The target was an amino acid transporter from a Phycisphaerae bacterium.

Target sequence: MDFSDFQPALFAATVMNAFEPPWCIAGGWAIDLWLGRLTRNHADVEVAIFREDQITLRDFLHDWTFRAIAADGTPRVLRDRQLLMLPVHELQARNRQGREIEFLLNECDTVDWIYRRDARIRWPRDAWTVRGAFGVPVLVPHLVLLYKSKSPRPQDELDFRTAVPELAPELRRWLAEALRLANVHHPWLQQLI

Starting minibinder sequence: MEELTEEEEEELEELLRELAKLIKSKRFDVDKIDEILDELMKFSSEAEDKIESFFEKVFSKRR

Modelled complex:
Amino acid sequence: MDFSDFQPALFAATVMNAFEPPWCIAGGWAIDLWLGRLTRNHADVEVAIFREDQITLRDFLHDWTFRAIAADGTPRVLRDRQLLMLPVHELQARNRQGREIEFLLNECDTVDWIYRRDARIRWPRDAWTVRGAFGVPVLVPHLVLLYKSKSPRPQDELDFRTAVPELAPELRRWLAEALRLANVHHPWLQQLI
Amino acid sequence: MEELTEEEEEELEELLRELAKLIKSKRFDVDKIDEILDELMKFSSEAEDKIESFFEKVFSKRR
């Protein structure tokens, strides 16, 4: 493991260490932290929190500028205490020096993490993260892959190919069942068994 | 494996000590944390184990 390879993710994790509610690194950085090596170049760091904690987040990072990402992909500056509701689930946060963290608002109830695209797909809330390289909490890889499965870009296909051999068989089966609920013909199903 | 000079070792330990103080501060200074992380990149090849151990301690305290 090389500190310089993971510096962007370590910055985000160091910032978030003092945030009291649950959080984790998500997206492609989560896959590489879980594997303990860089598999590709990554864009901005993604951090997942639960939607219920969005105001706590903005109070925590009160010196940062927040923008919500509308459905058409355009950022909009948030007004004081504006509460974001579905379908909005992305917040961009930028500090004075231009560092950005993309926050992903995840859904849950008292016991489960809930997939925003299909509420039948759930995972225990208290087990939604695992420790990656440097001890960084990351979104469990099968949930990362679930998010990437919707309309996979080339980098999402690479993340799938790289991560699946390392997934426990029970997690591969879980992911296959989740994909079948959304699309019985999902191309990844052939590779999960 | 190349060793750090005594001066480099002292500089590394001072950076990590300063970072630990910032992480625990109620007046959380994110810009200073960013600056220290950039400085730590100078040492990554020679001090990888020490830097890794520091972060594992930091994140294990969250539980």

All structures and outcomes here were predicted computationally, and none has been tested by experiment.

## Mutant 1: positions 59 and 62

The binder substitutions F to S at position 59 and R to V at position 62 came out far behind the starting template in the prediction. In the binder's third helix, F59 had rested against target A13, T14, N17, G135 and V136, while R62 had hydrogen-bonded to the backbone of target F19 and P21. The mutant could not be placed reliably on the target, probably because one or both anchors were gone.

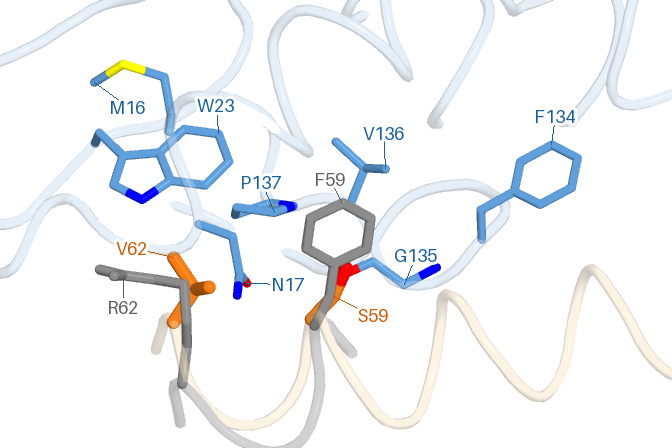
F to S at position 59 and R to V at position 62, with old side chains in gray, new ones in orange, and target residues including N17, W23 and V136 in blue. Each close-up shows one of several predicted models, with close polar atoms joined by dashes; a bond that most other predictions lack is treated as absent in the text.

## Mutant 2: position 37

With L to M at position 37, the mutant came out ahead in the prediction and became the template. Leucine, in the second helix, had touched target F3 and F11. Methionine kept both, reached target L10 and made a backbone hydrogen bond to target Q7. Its longer, flexible chain may have fitted this hydrophobic patch more fully.

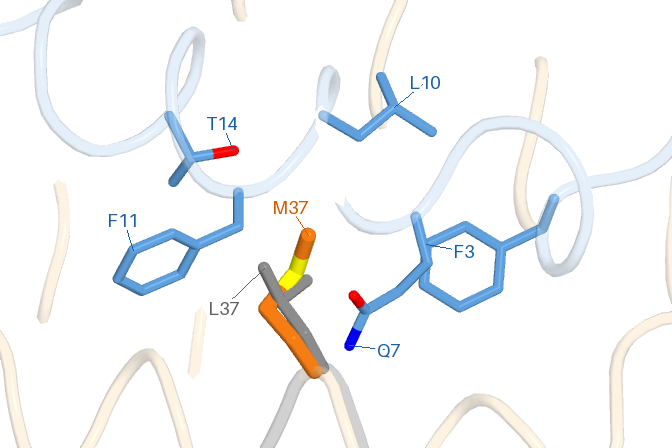
L to M at position 37, beside target F3, Q7, L10 and F11.

## Mutant 3: positions 40 and 55

Pairing L to M at position 40 with F to L at position 55 put the mutant far behind in the prediction. Both new residues kept the old partners: target F3 for position 40, and target F3, L10 and F134 for position 55. Backbone hydrogen bonds from binder M37 and E56 disappeared, however. Leucine may have filled the ring's space poorly, though its effect was not isolated.

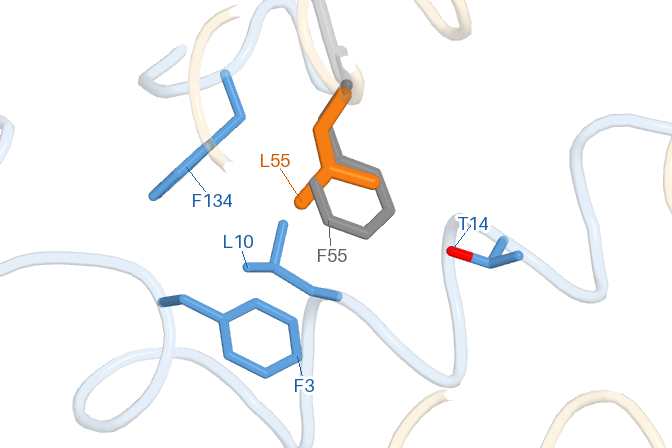
F to L at position 55, among target F3, L10 and F134.

## Mutant 4: positions 30 and 52

V to S at position 30 and E to R at position 52 came out ahead in the prediction, and both were carried forward. In the second helix, valine had lain against target F11 and W64. Serine gave up F11 but hydrogen-bonded to W64, and binder D34 gained a hydrogen bond to target N95, suggesting that this edge suited polar groups. Arginine touched target M1 and F134 as glutamate had, so its contribution was unclear.

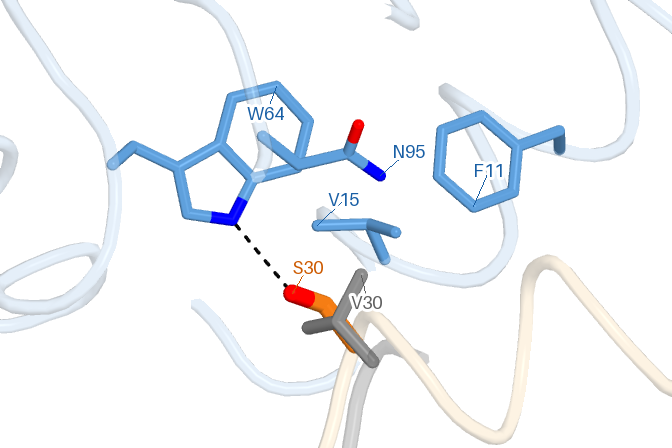
V to S at position 30, near target F11, W64 and N95.

## Mutant 5: positions 19, 30 and 52

This mutant combined L to F at position 19, S to N at position 30 and R to H at position 52. It fell far behind in the prediction. Binder F19 settled against target T14, binder N30 added a hydrogen bond to target D63, and binder H52 kept arginine's partners. These local contacts did not explain the drop, although binder M37 and D38 both lost hydrogen bonds to target Q7.

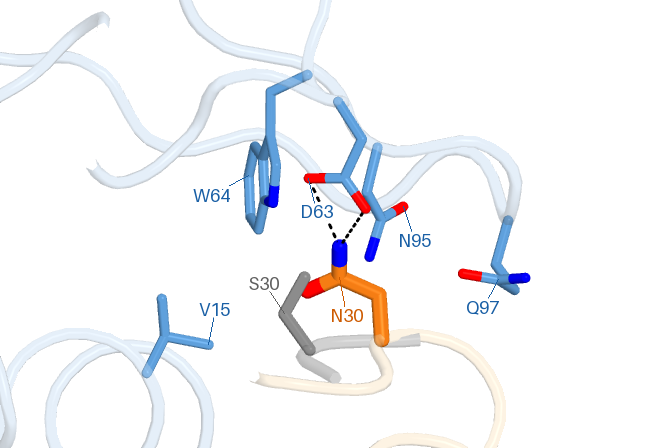
S to N at position 30, with target D63, W64 and N95.

## Mutant 6: positions 37 and 58

M to R at position 37 with V to S at position 58 finished far behind in the prediction, with no dependable placement on the target. Binder V58 had only grazed target N17, whereas binder M37 had sat among target F3, L10 and F11. Burying a charge in that nonpolar patch was the likelier cause, but the substitutions were not tested separately.

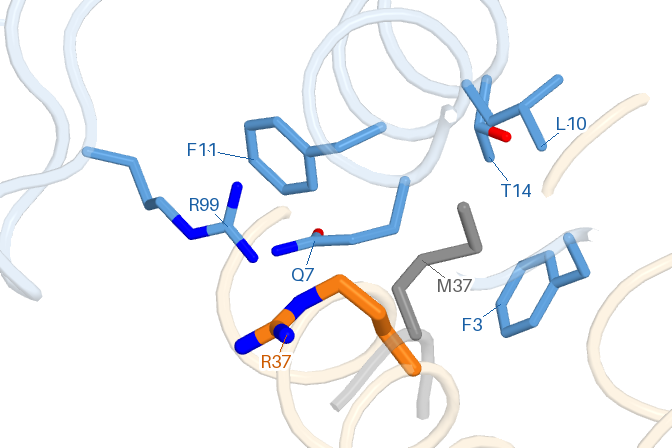
M to R at position 37, facing target F3, L10 and F11.

## Mutant 7: positions 40, 44 and 56

Together, L to A at position 40, S to A at position 44 and E to K at position 56 came out far behind in the prediction. Binder A44, in a loop, added contact with target S4, and binder K56 stayed against target F134. However, binder positions 40 and 37 both lost target F3, so poorer coverage of that ring may have been the cost.

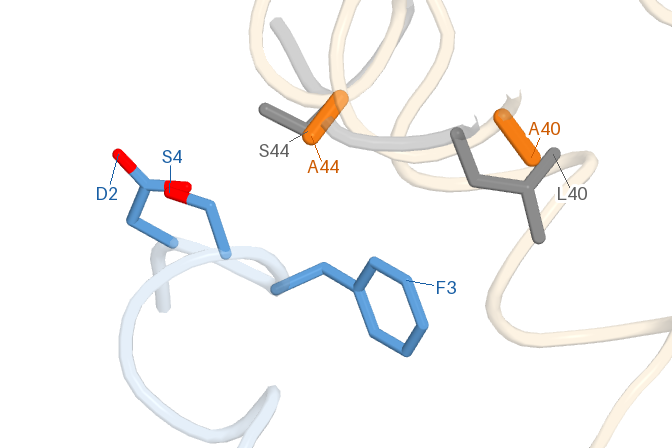
S to A at position 44 and L to A at position 40, near target D2, F3 and S4.

## Mutant 8: positions 28 and 31

F to W at position 28 and D to Y at position 31 left the mutant behind the template in the prediction. The binder's loop residue F28 had touched target V15, A18 and F60, but tryptophan retained only V15. Tyrosine lay against target Q97 and gave up the aspartate's salt bridge to target R96. Either excess bulk or the lost charge pair could have been responsible.

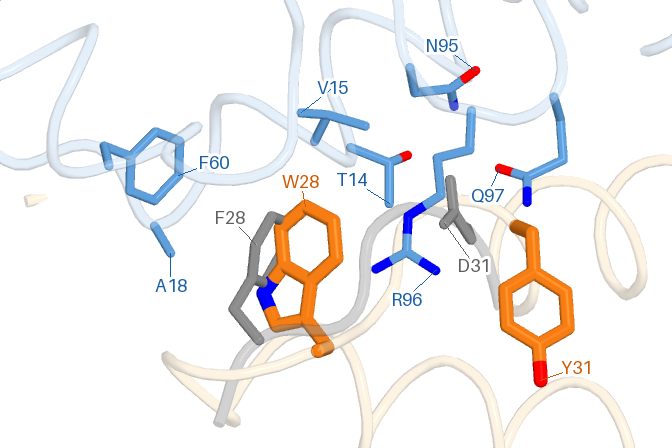
F to W at position 28 and D to Y at position 31, with target V15, F60, R96 and Q97.

## Mutant 9: positions 55 and 58

The mutant carrying F to W at position 55 and V to T at position 58 came out behind in the prediction. Tryptophan kept target F3 and L10 and hydrogen-bonded to target T14, but lost target F134. Binder M37 also lost target F3, hinting that the larger ring disturbed its neighbours. Threonine, like valine, scarcely reached target N17.

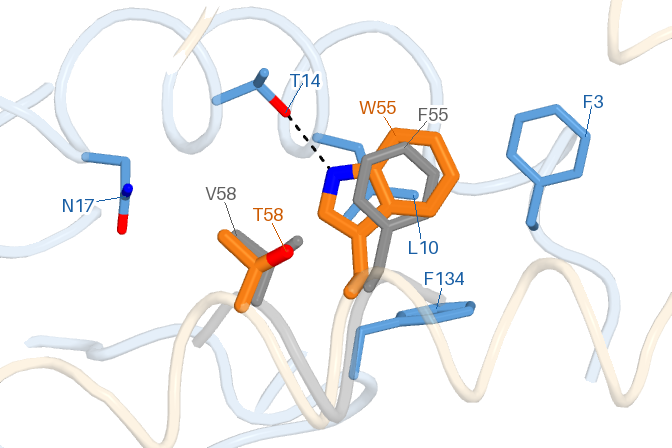
F to W at position 55 and V to T at position 58, beside target F3, T14, N17 and F134.

## Mutant 10: positions 48 and 55

E to D at position 48 and F to Y at position 55 came out about level in the prediction and were not kept. Binder D48 still sat near the like charge of target D2. Tyrosine hydrogen-bonded to target T14 and retained target L10 and F134, but neither new residue packed against target F3. The gains and losses may have cancelled.

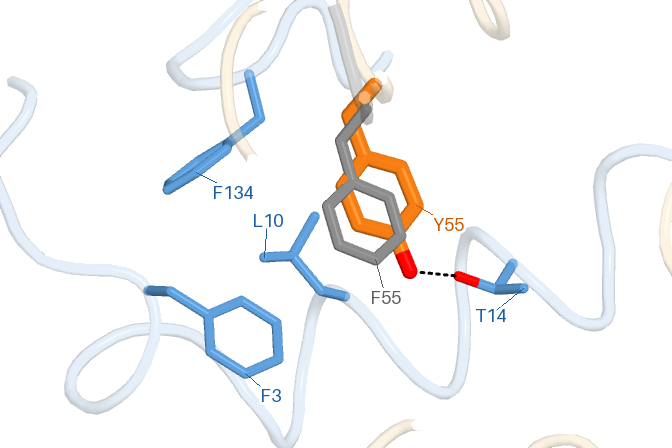
F to Y at position 55, with target F3, L10, T14 and F134.

## Mutant 11: positions 34 and 59

With D to E at position 34 and F to W at position 59, the mutant landed far behind in the prediction. Glutamate preserved the salt bridge to target R99. Tryptophan kept all of phenylalanine's partners and added target W23 and P137, while binder F28, M37 and R52 each lost an interaction. The bigger ring may have shifted the binder, but the contacts did not clearly explain so large a drop.

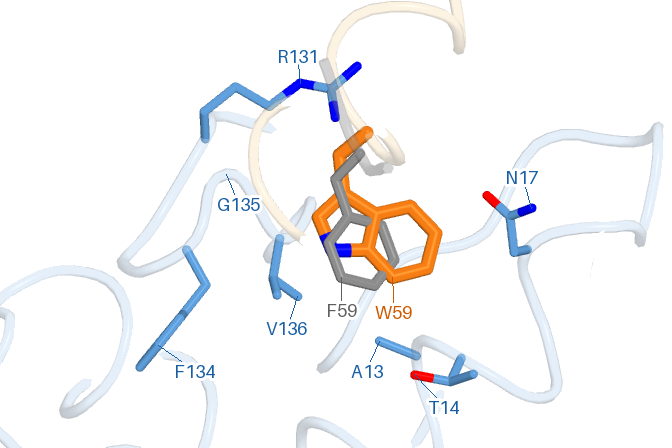
F to W at position 59, among target A13, N17, G135 and V136.

## Mutant 12: positions 51 and 56

I to L at position 51 and E to A at position 56 roughly tied with the template in the prediction, so it stayed unchanged. Leucine took over the contact with target F3, while alanine only brushed target F134. The glutamate side chain at position 56 therefore seemed to contribute little.

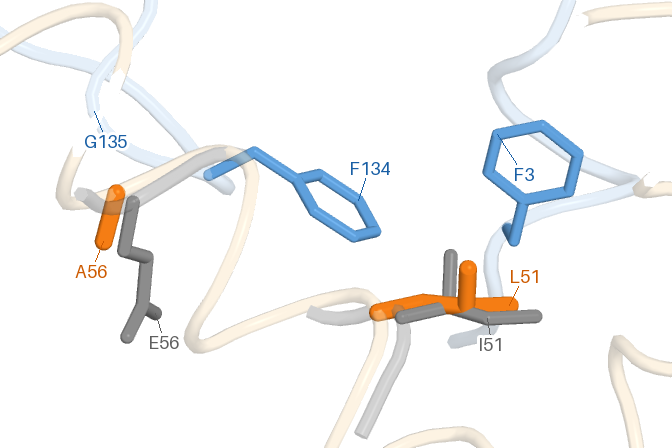
I to L at position 51 and E to A at position 56, near target F3 and F134.

## Mutant 13: positions 28, 38 and 41

F to V at position 28, D to N at position 38 and M to A at position 41 came out ahead in the prediction, giving a new template. Valine still reached target V15 and F60. Asparagine kept the hydrogen bond to target Q7 without the salt bridge to target R99, and alanine retained only target F3. Elsewhere, binder S30 gained target F11 and moved its hydrogen bond from target W64 to N95, while binder M37 reached target T14. The smaller side chains may have let the second helix settle better.

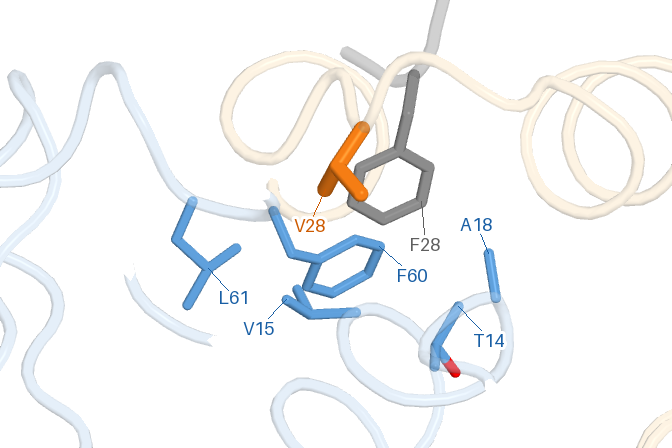
F to V at position 28, beside target V15, A18 and F60.

## Mutant 14: positions 31 and 37

D to E at position 31 and M to L at position 37 finished about even with the template in the prediction and were not adopted. Glutamate stayed against target Q97 but lost the hydrogen bond to target N95. Leucine kept target F3, Q7 and F11 while losing L10 and T14. Methionine's earlier advantage may have depended on its surroundings, or been offset here by the other substitution.

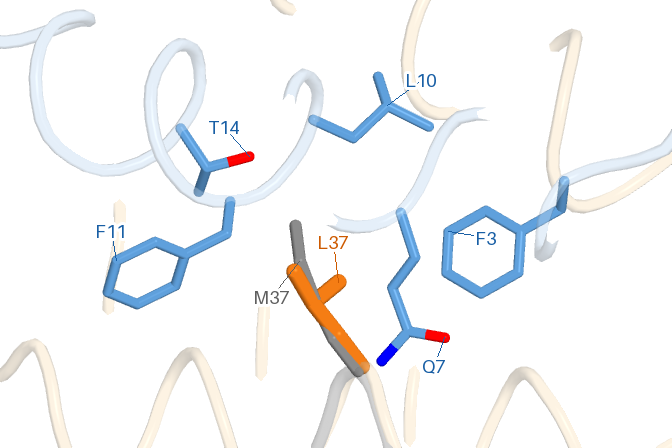
M to L at position 37, with target F3, L10, F11 and T14.

## Mutant 15: positions 30 and 56

Combining S to W at position 30 with E to L at position 56 put the mutant behind in the prediction. Tryptophan lay against target V15 and W64 but lost target F11 and the hydrogen bond to target N95. Leucine still touched target F134, without the hydrogen bond between their backbones. Since position 56 had tolerated alanine, bulk at position 30 seemed the likelier problem.

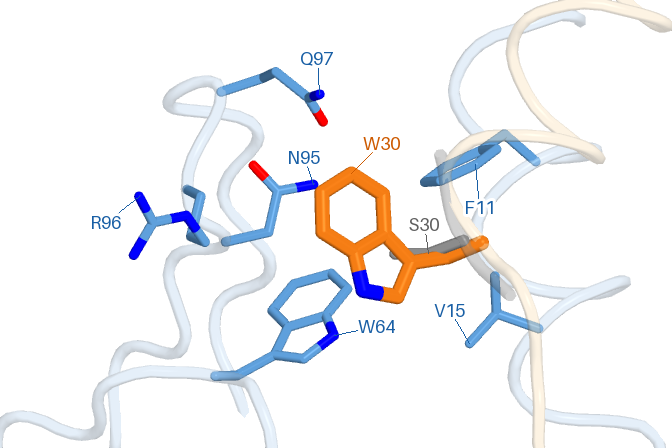
S to W at position 30, near target F11, V15, W64 and N95.

## Mutant 16: positions 23 and 34

I to M at position 23 and D to E at position 34 came out ahead in the prediction, and both were kept. In the first helix, methionine retained target T14 and added packing and a backbone hydrogen bond with target N17. Glutamate preserved the contact with target F11 and the salt bridge to target R99, and binder K26 reached target E20. The new contacts pointed toward methionine, though it was not tested alone. The result also suggested that tryptophan had been the trouble in mutant 11.

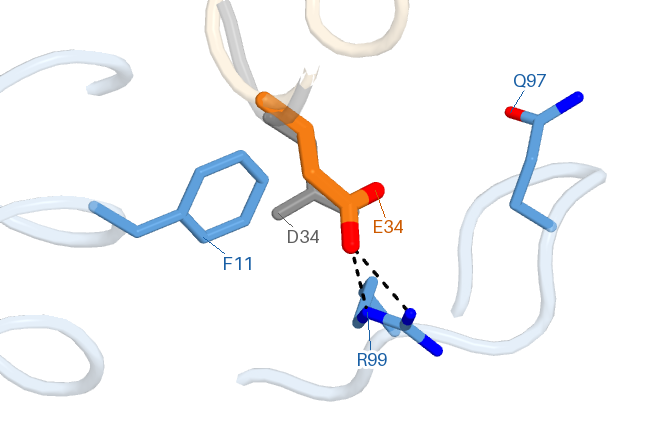
D to E at position 34, beside target F11, Q97 and R99.

## The final design

Mutant 16 was the best overall and came out far ahead of the start in the prediction, with a confidently modelled interface. It differed from the start by binder M23, V28, S30, E34, M37, N38, A41 and R52.

Final sequence: MEELTEEEEEELEELLRELAKLMKSKRVDSDKIEEIMNELAKFSSEAEDKIRSFFEKVFSKRR

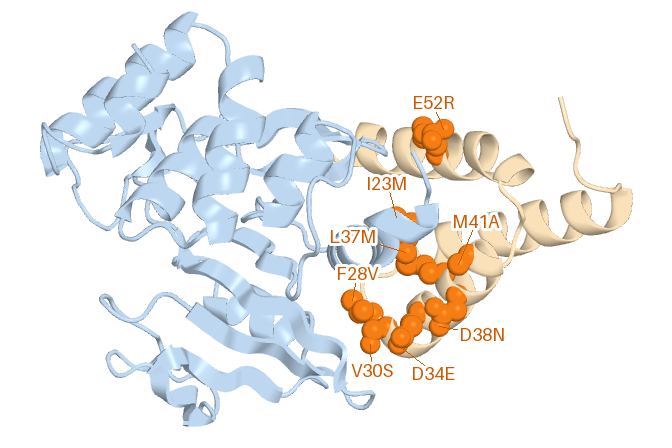
The whole final complex, with the target in pale blue, the binder in pale orange and side chains that differ from the start as orange spheres.

## What the predictions favored

The predictions favored nonpolar coverage of target F3, L10 and F11, supplied by binder I33, methionine or leucine at 37, L40, isoleucine or leucine at 51, and phenylalanine or tyrosine at 55. Binder F59 and R62 appeared to anchor the end of the third helix, with binder M23 joining F59 at target N17.

Around that core, the leading designs had small side chains at binder positions 28, 30 and 41, an acid at 34 paired with target R99, and a hydrogen-bonding residue at 38 facing target Q7.

The predictions disfavored mutants with tryptophan at binder positions 28, 30, 55 or 59, arginine at 37, or smaller side chains at 40, 55, 59 or 62. These were all tested alongside other substitutions, so the blame on each remains an inference. Added contacts alone did not reliably put a design ahead.